# Editing a minibinder against UPF0102 protein Dtox_1218

The target was UPF0102 protein Dtox_1218, from Eubacteriales.

Target sequence: MTVKKQLLGRLGESVAARYLYSKGFIIIHQNFRCRLGEIDIIAREKGVTVFVEVRSRCGSSYGLPQESVVIKKQVKLRKLAQYYIARYALTGDFRFDVVAVMFEQDNSIKLIEHFRNAF

Starting binder sequence: QKLSYVDIMFLLAREGMSPKEVAEEIYKLLFPDAEGDSPIIAEFFINNLKEIAEMVQKEVEEEEEEEEEQQ

This is the structural model for those sequences.
Amino acid sequence: MTVKKQLLGRLGESVAARYLYSKGFIIIHQNFRCRLGEIDIIAREKGVTVFVEVRSRCGSSYGLPQESVVIKKQVKLRKLAQYYIARYALTGDFRFDVVAVMFEQDNSIKLIEHFRNAF
Amino acid sequence: QKLSYVDIMFLLAREGMSPKEVAEEIYKLLFPDAEGDSPIIAEFFINNLKEIAEMVQKEVEEEEEEEEEQQ
């Protein structure tokens, strides 16, 4: 992964977090990392803990609005979420969302789509 | 001129702006509707962008070291 692609991904995560905040979410963590991997965003919406996967694209790349998170990734994210819930002794409901961020090649945000309960 | 946000971060860093200054500029560009954010909320998002700007600064410093070695 090139440095510019890595930076774009991180910038997409910031854009997604700000978007969720504007919709009334409380952002708990960005870029949570542990030995099992990384969770892009952890947030709360009305008492529900929401684990968010951010997908970023740039330029003329064909953007798929709800491109499925491959099963392997879903299993990994569920394990990461279980670890996070146990470590911070969280209670209540939780879910997994996807936020897709598409950047134009010319420095503008083309589209943000939020897929609730994506997996 | 329409540079990507990442290209703008590199340009600002090469002009001598600190990671904090770069993060503040990118915050204004990415989130023009954020003028209503409290200072605490703005600082939260700026600090996240500062982490990204620090990665950019590291890359710029490596470029400068490589140029010096070729001289």

Every structure and outcome here was computed, and none was measured in an experiment.

## I52->W

I52, in the binder's third helix, rested against target R10 and L11. According to the prediction, tryptophan made the binder worse at holding the target, so the starting design remained the parent. W52 kept R10, reached target N31 and hydrogen-bonded to target S14, but it left L11, and binder E51 lost its salt bridge to R10. The ring was probably too bulky to sit where isoleucine had.

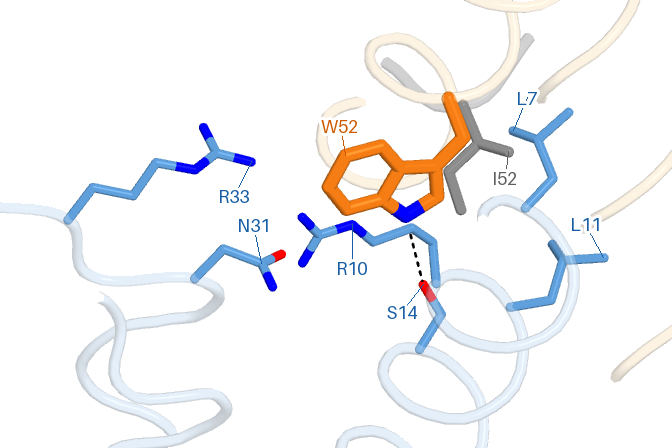
I52->W near target R10, L11, S14 and N31, with the old side chain gray, the new one orange and target residues blue. Each close-up shows one of several predicted models, with close polar atoms joined by dashes; the text counts only contacts that most of the models share.

## Y5->F

Y5, in the binder's first helix, lay against target F103, N107 and S108 and hydrogen-bonded to the N107 backbone. The phenylalanine mutant was predicted to bind far more strongly, and it became the parent. The ring kept its neighbours despite losing that bond, while binder L3 now paired backbone to backbone with N107 and binder I8 settled against the same residue. Removing the hydroxyl may have let this stretch seat more closely.

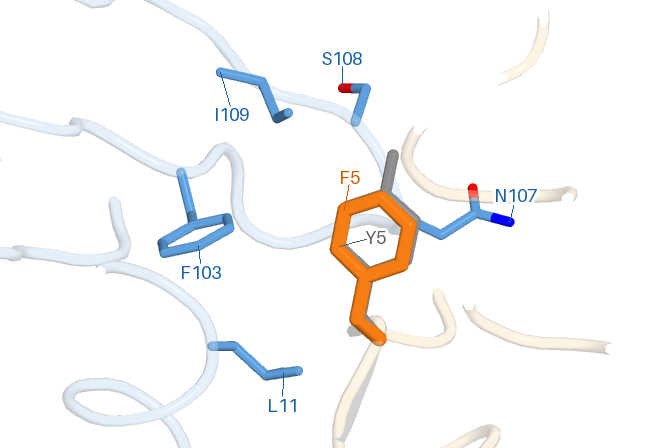
Y5->F beside target F103, N107 and S108.

## F10->L/G36->K/E59->H

Binder F10, in the first helix, touched target L7, and E59, in the third, touched target V3. G36 lay in a binder loop with no lasting contact. Relative to the parent, the mutant was modelled as an equivalent binder and was not kept. L10 shifted to target K4, H59 stayed on V3, and K36 found no partner. Leucine perhaps preserved enough hydrophobic bulk to stand in for the ring.

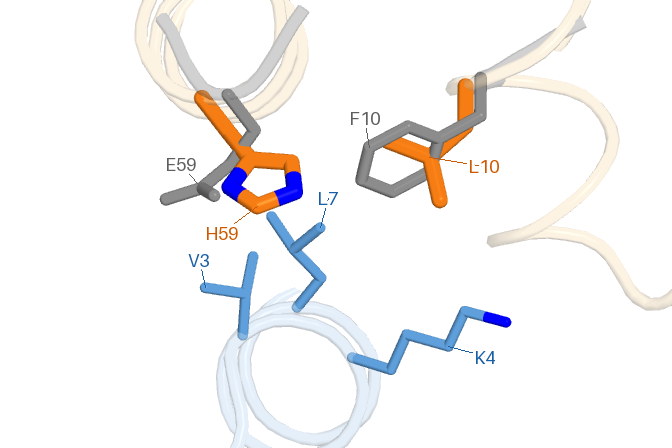
F10->L and E59->H with target V3, K4 and L7.

## V6->P

V6, in the binder's first helix, leaned on target K4 and L7. With proline there, the binder was expected to grip far more loosely than the parent. P6 made no stable contact, binder L3 and I8 came away from target N107, and binder F5 left target S108. Proline restricts the backbone and lacks an amide hydrogen, so in this sequence it may have displaced the whole N-terminal segment.

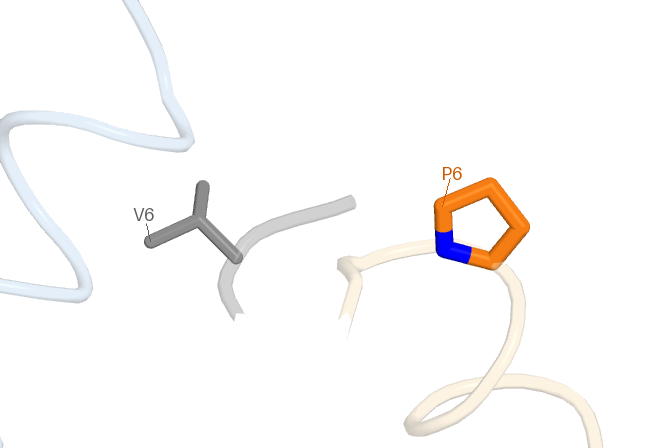
V6->P with the old binder laid onto the new pose, where no target residue is near enough to draw.

## E51->M

E51, in the binder's third helix, formed a salt bridge with target R10. In the prediction, methionine left the binder no better or worse at holding the target, and the parent stayed. M51 had no lasting contact, and binder N48 no longer packed against target Q30. The salt bridge apparently contributed little, as is common for charge pairs open to water.

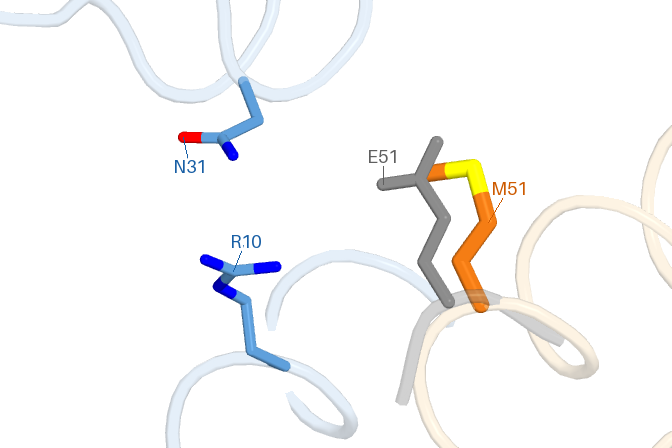
E51->M near target R10 and N31.

## F10->A

The ring of binder F10 covered target L7. It seemed from the calculation that the alanine mutant bound far less strongly than the parent. It could not be placed reliably on the target, leaving no new contacts to interpret. Since leucine had been tolerated alongside other edits, this position probably needed more hydrophobic surface than a methyl group offers.

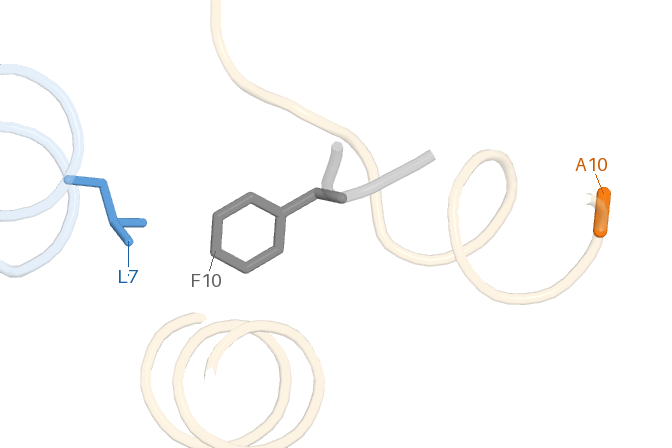
F10->A beside target L7, with the mutant laid onto the parent's pose.

## S4->A/F10->L/F44->V

Binder S4, just ahead of the first helix, grazed target Q105, D106 and N107. Binder F10 sat on target L7, and F44, in the third helix, on target I27. Against the parent, this was a far poorer predicted binder.

A4 gained a backbone hydrogen bond with Q105, L10 moved to target K4, and V44 lost touch with the target. Binder N48 also switched its hydrogen bond from target Q30 to S14. Losing the ring at 44 was a plausible cause, though no edit was tested alone.

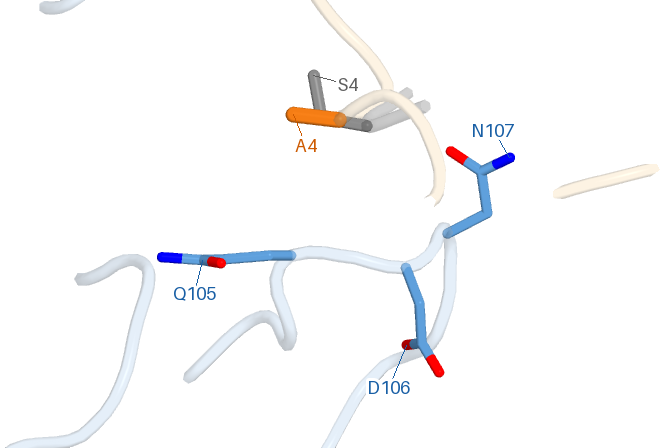
S4->A beside target Q105, D106 and N107.

## N48->E

N48, in the binder's third helix, lay against target Q30 and hydrogen-bonded to it. Once glutamate replaced it, the computed grip was about as tight as the parent's, and the edit was dropped. E48 still touched Q30 without the hydrogen bond, suggesting that this bond was dispensable.

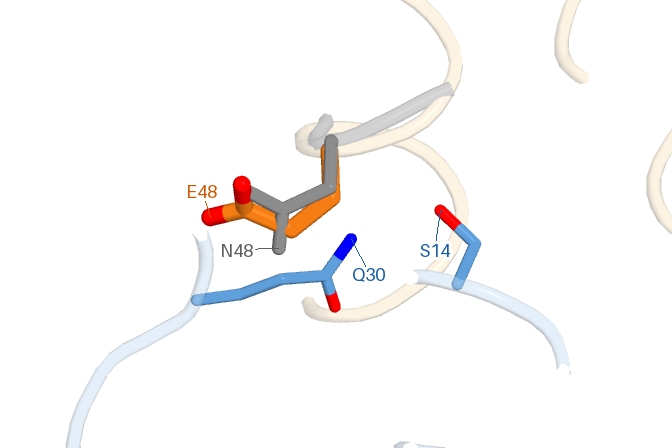
N48->E with target S14 and Q30.

## E59->Q

Binder E59 rested on target V3. According to the prediction, glutamine made no real difference to the binder's hold, so the parent was retained. Q59 met V3 as before. A contact with valine presumably depended on the side chain's carbon atoms and had little use for its charge.

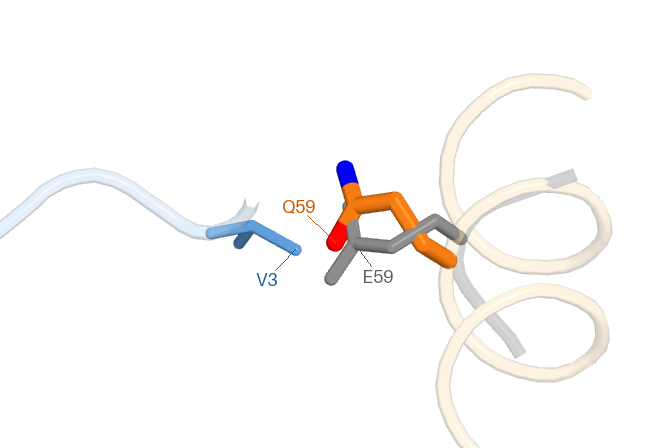
E59->Q next to target V3.

## F5->Y/E51->D/E59->S

Binder F5 nestled against target F103, N107 and S108, while binder E51 paired with target R10 and binder E59 met target V3. The mutant was predicted to bind about as strongly as the parent and was not carried forward.

Y5 recovered its hydrogen bond to the N107 backbone, and the shorter D51 and S59 only brushed their partners. Given the earlier gain from phenylalanine, restoring tyrosine might have been costly, and the contacts did not explain why it was not. The hydroxyl's effect may depend on the rest of the sequence.

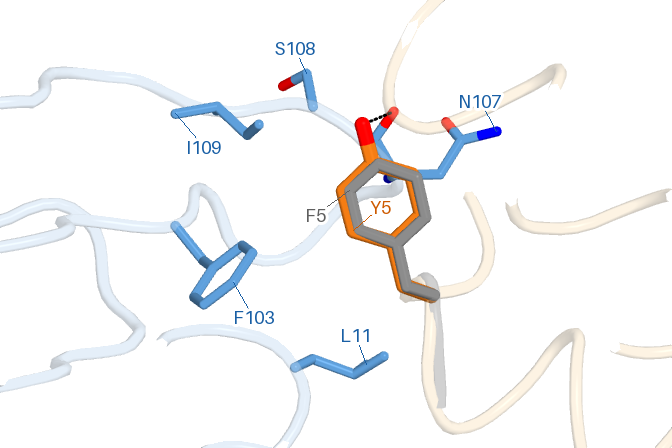
F5->Y beside target F103, N107 and S108.

## M9->F

M9, in the binder's first helix, pressed against target L11. Relative to the parent, phenylalanine gave a poorer binder in the prediction. F9 scarcely reached L11, although binder F5 now touched it and binder L30 met target V15. The rigid ring probably could not follow the surface as flexible methionine had.

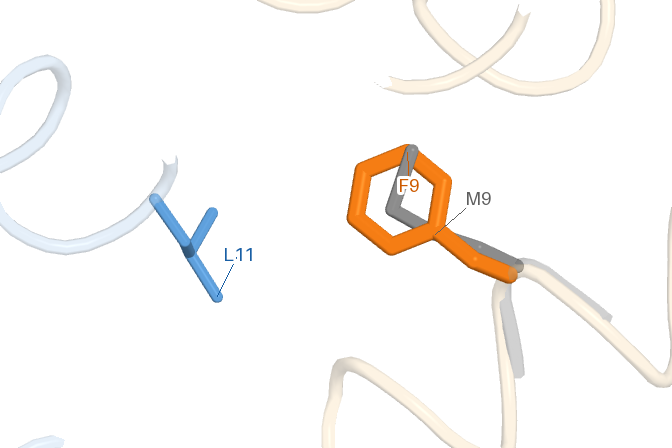
M9->F next to target L11.

## D37->W

D37, in the loop before the binder's third helix, made a salt bridge with target R18. With tryptophan in its place, the binder was expected to grip far more loosely than the parent. No trustworthy bound arrangement emerged. The lost charge pair, the added bulk or a disturbed loop could each have been responsible.

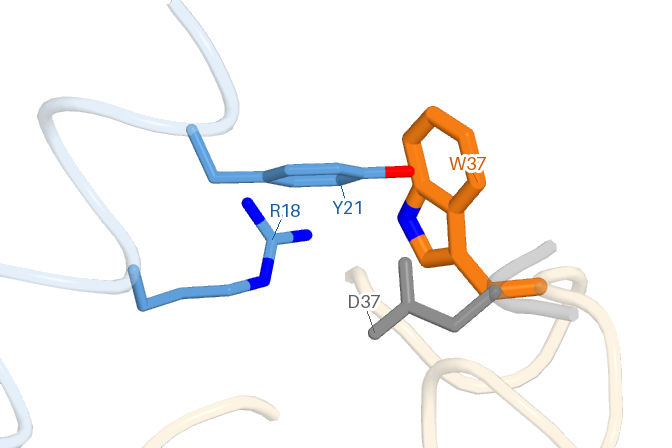
D37->W near target R18 and Y21.

## S4->R/M9->I/N48->Y

Binder S4 skimmed the target loop from Q105 to N107, while binder M9 and N48 engaged target L11 and Q30, respectively. The prediction made this mutant far worse than the parent at holding the target.

R4 stayed marginal and I9 kept L11. Y48 lay against target S14 and Q30 and hydrogen-bonded to target E13. However, binder L3 and I8 both lost target N107, as they had with V6->P. That loss may have outweighed the new contacts, though it could not be assigned to one edit.

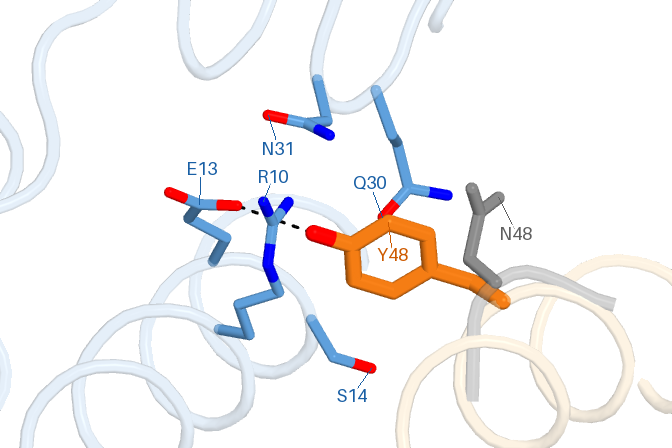
N48->Y among target E13, S14 and Q30.

## L30->V/F31->G/F45->W

L30, in the binder's second helix, lightly touched target L11, V15 and I109. F31, in the following loop, covered target V15 and R18, and F45, in the third helix, lay on target A17, R18 and Y21. The mutant appeared in the calculation to bind far less strongly than the parent and had no dependable placement. Removing one ring and enlarging another probably spoiled the fit around R18.

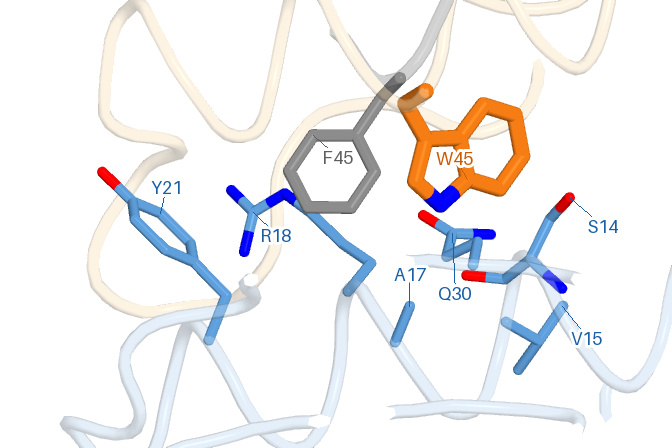
F45->W near target A17, R18 and Y21, with the mutant laid onto the parent's pose.

## V6->M/F31->S/I41->F

Binder V6 contacted target K4 and L7, binder F31 contacted target V15 and R18, and I41, in the binder's third helix, met target Y21. Compared with the parent, the mutant was modelled as a far poorer binder. Its position on the target was again uncertain. Like the preceding mutant it lacked the F31 ring, which suggested a shared cause without isolating it.

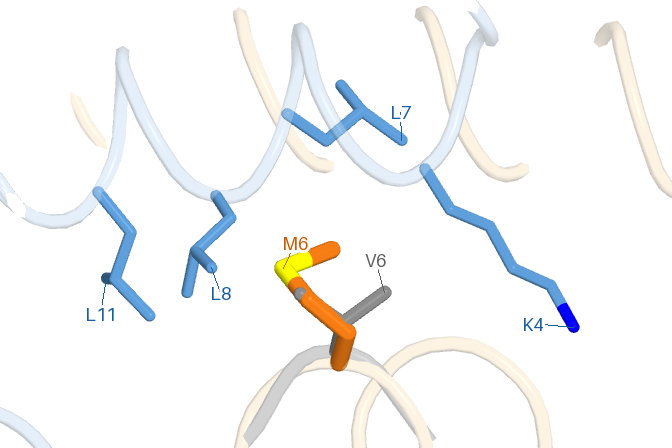
V6->M with target K4, L7, L8 and L11.

## V6->P/F44->Y/I52->T

Binder V6 sat against target K4 and L7, binder F44 against target I27, and binder I52 against target R10 and L11. Once these edits were made, the binder was predicted to grip more tightly, and it became the parent.

P6 now fitted against target K4, L7, L8 and L11. Y44 moved to target Q30 and hydrogen-bonded to it, while T52 kept R10 and L11. Binder L30 and L49 gained target V15 and S14, respectively, whereas binder N48 and M55 stopped packing against target Q30 and Q6. Proline alone had been very unfavorable, so the third-helix edits may have allowed a seating that suited it.

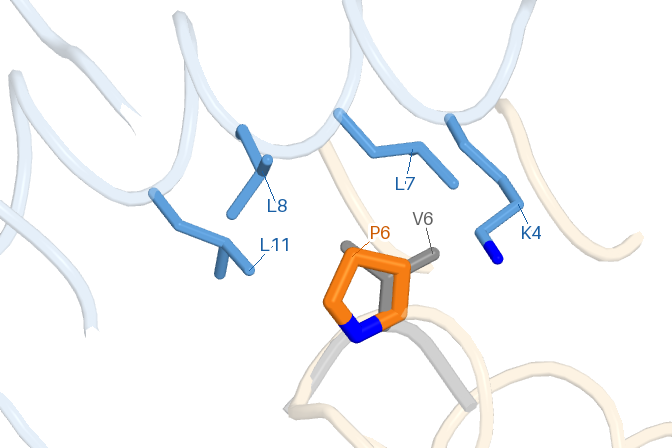
V6->P among target K4, L7, L8 and L11.

## S18->T/K20->R/E59->H

Binder S18, in a loop, and K20, in the second helix, had no persistent target contacts, while binder E59 touched target V3. According to the prediction, the mutant was far worse than the new parent at holding the target. T18 and R20 stayed off the interface, H59 kept V3, and binder M55 regained target Q6. These contacts did not account for the drop.

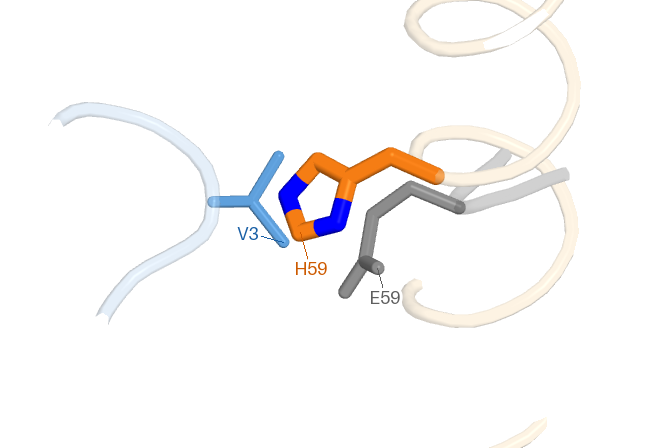
E59->H next to target V3.

## Y5->F/V6->P/F44->Y/I52->T

The best design overall combined Y5->F with V6->P/F44->Y/I52->T. It was predicted to bind far more strongly than the starting design, with a confidently modelled interface.

Final binder sequence: QKLSFPDIMFLLAREGMSPKEVAEEIYKLLFPDAEGDSPIIAEYFINNLKETAEMVQKEVEEEEEEEEEQQ

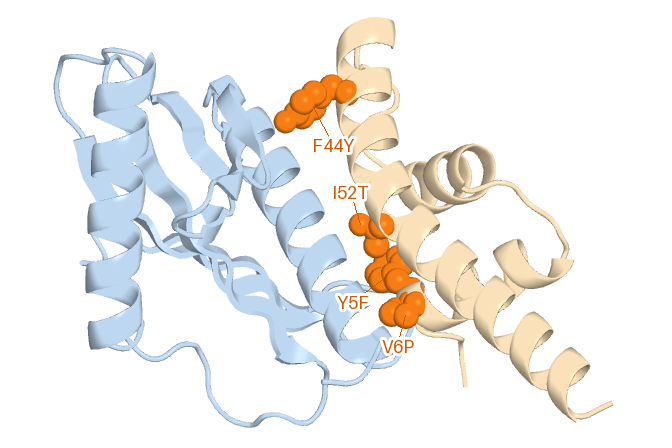
The whole final complex, with the target pale blue, the binder pale orange and side chains that differ from the start as orange spheres.

## What the target wants from a binder

The predictions favored a binder N-terminus seated on target N107, through the backbone of L3 and the packing of F5 and I8. Binder position 5 suited an aromatic ring, with phenylalanine preferred in the direct comparison. Along target L7 and L11, they favored a sizeable hydrophobic residue at binder 10 and methionine over phenylalanine at 9. Binder P6 was favored only in company with Y44 and T52.

Around target V15, R18 and Y21, the best designs kept binder F31, I41 and F45 for hydrophobic packing and D37 for its salt bridge. Only D37 was edited alone, so the evidence mostly supported this patch as a whole. Single edits at binder 48, 51 and 59 were tolerated.

The predictions argued against tryptophan at binder 37 or 52, alanine at 10, proline at 6 on its own and, less certainly, removing the rings at 31 or 44. Because the same edit could fare differently in different company, they also favored judging combinations whole.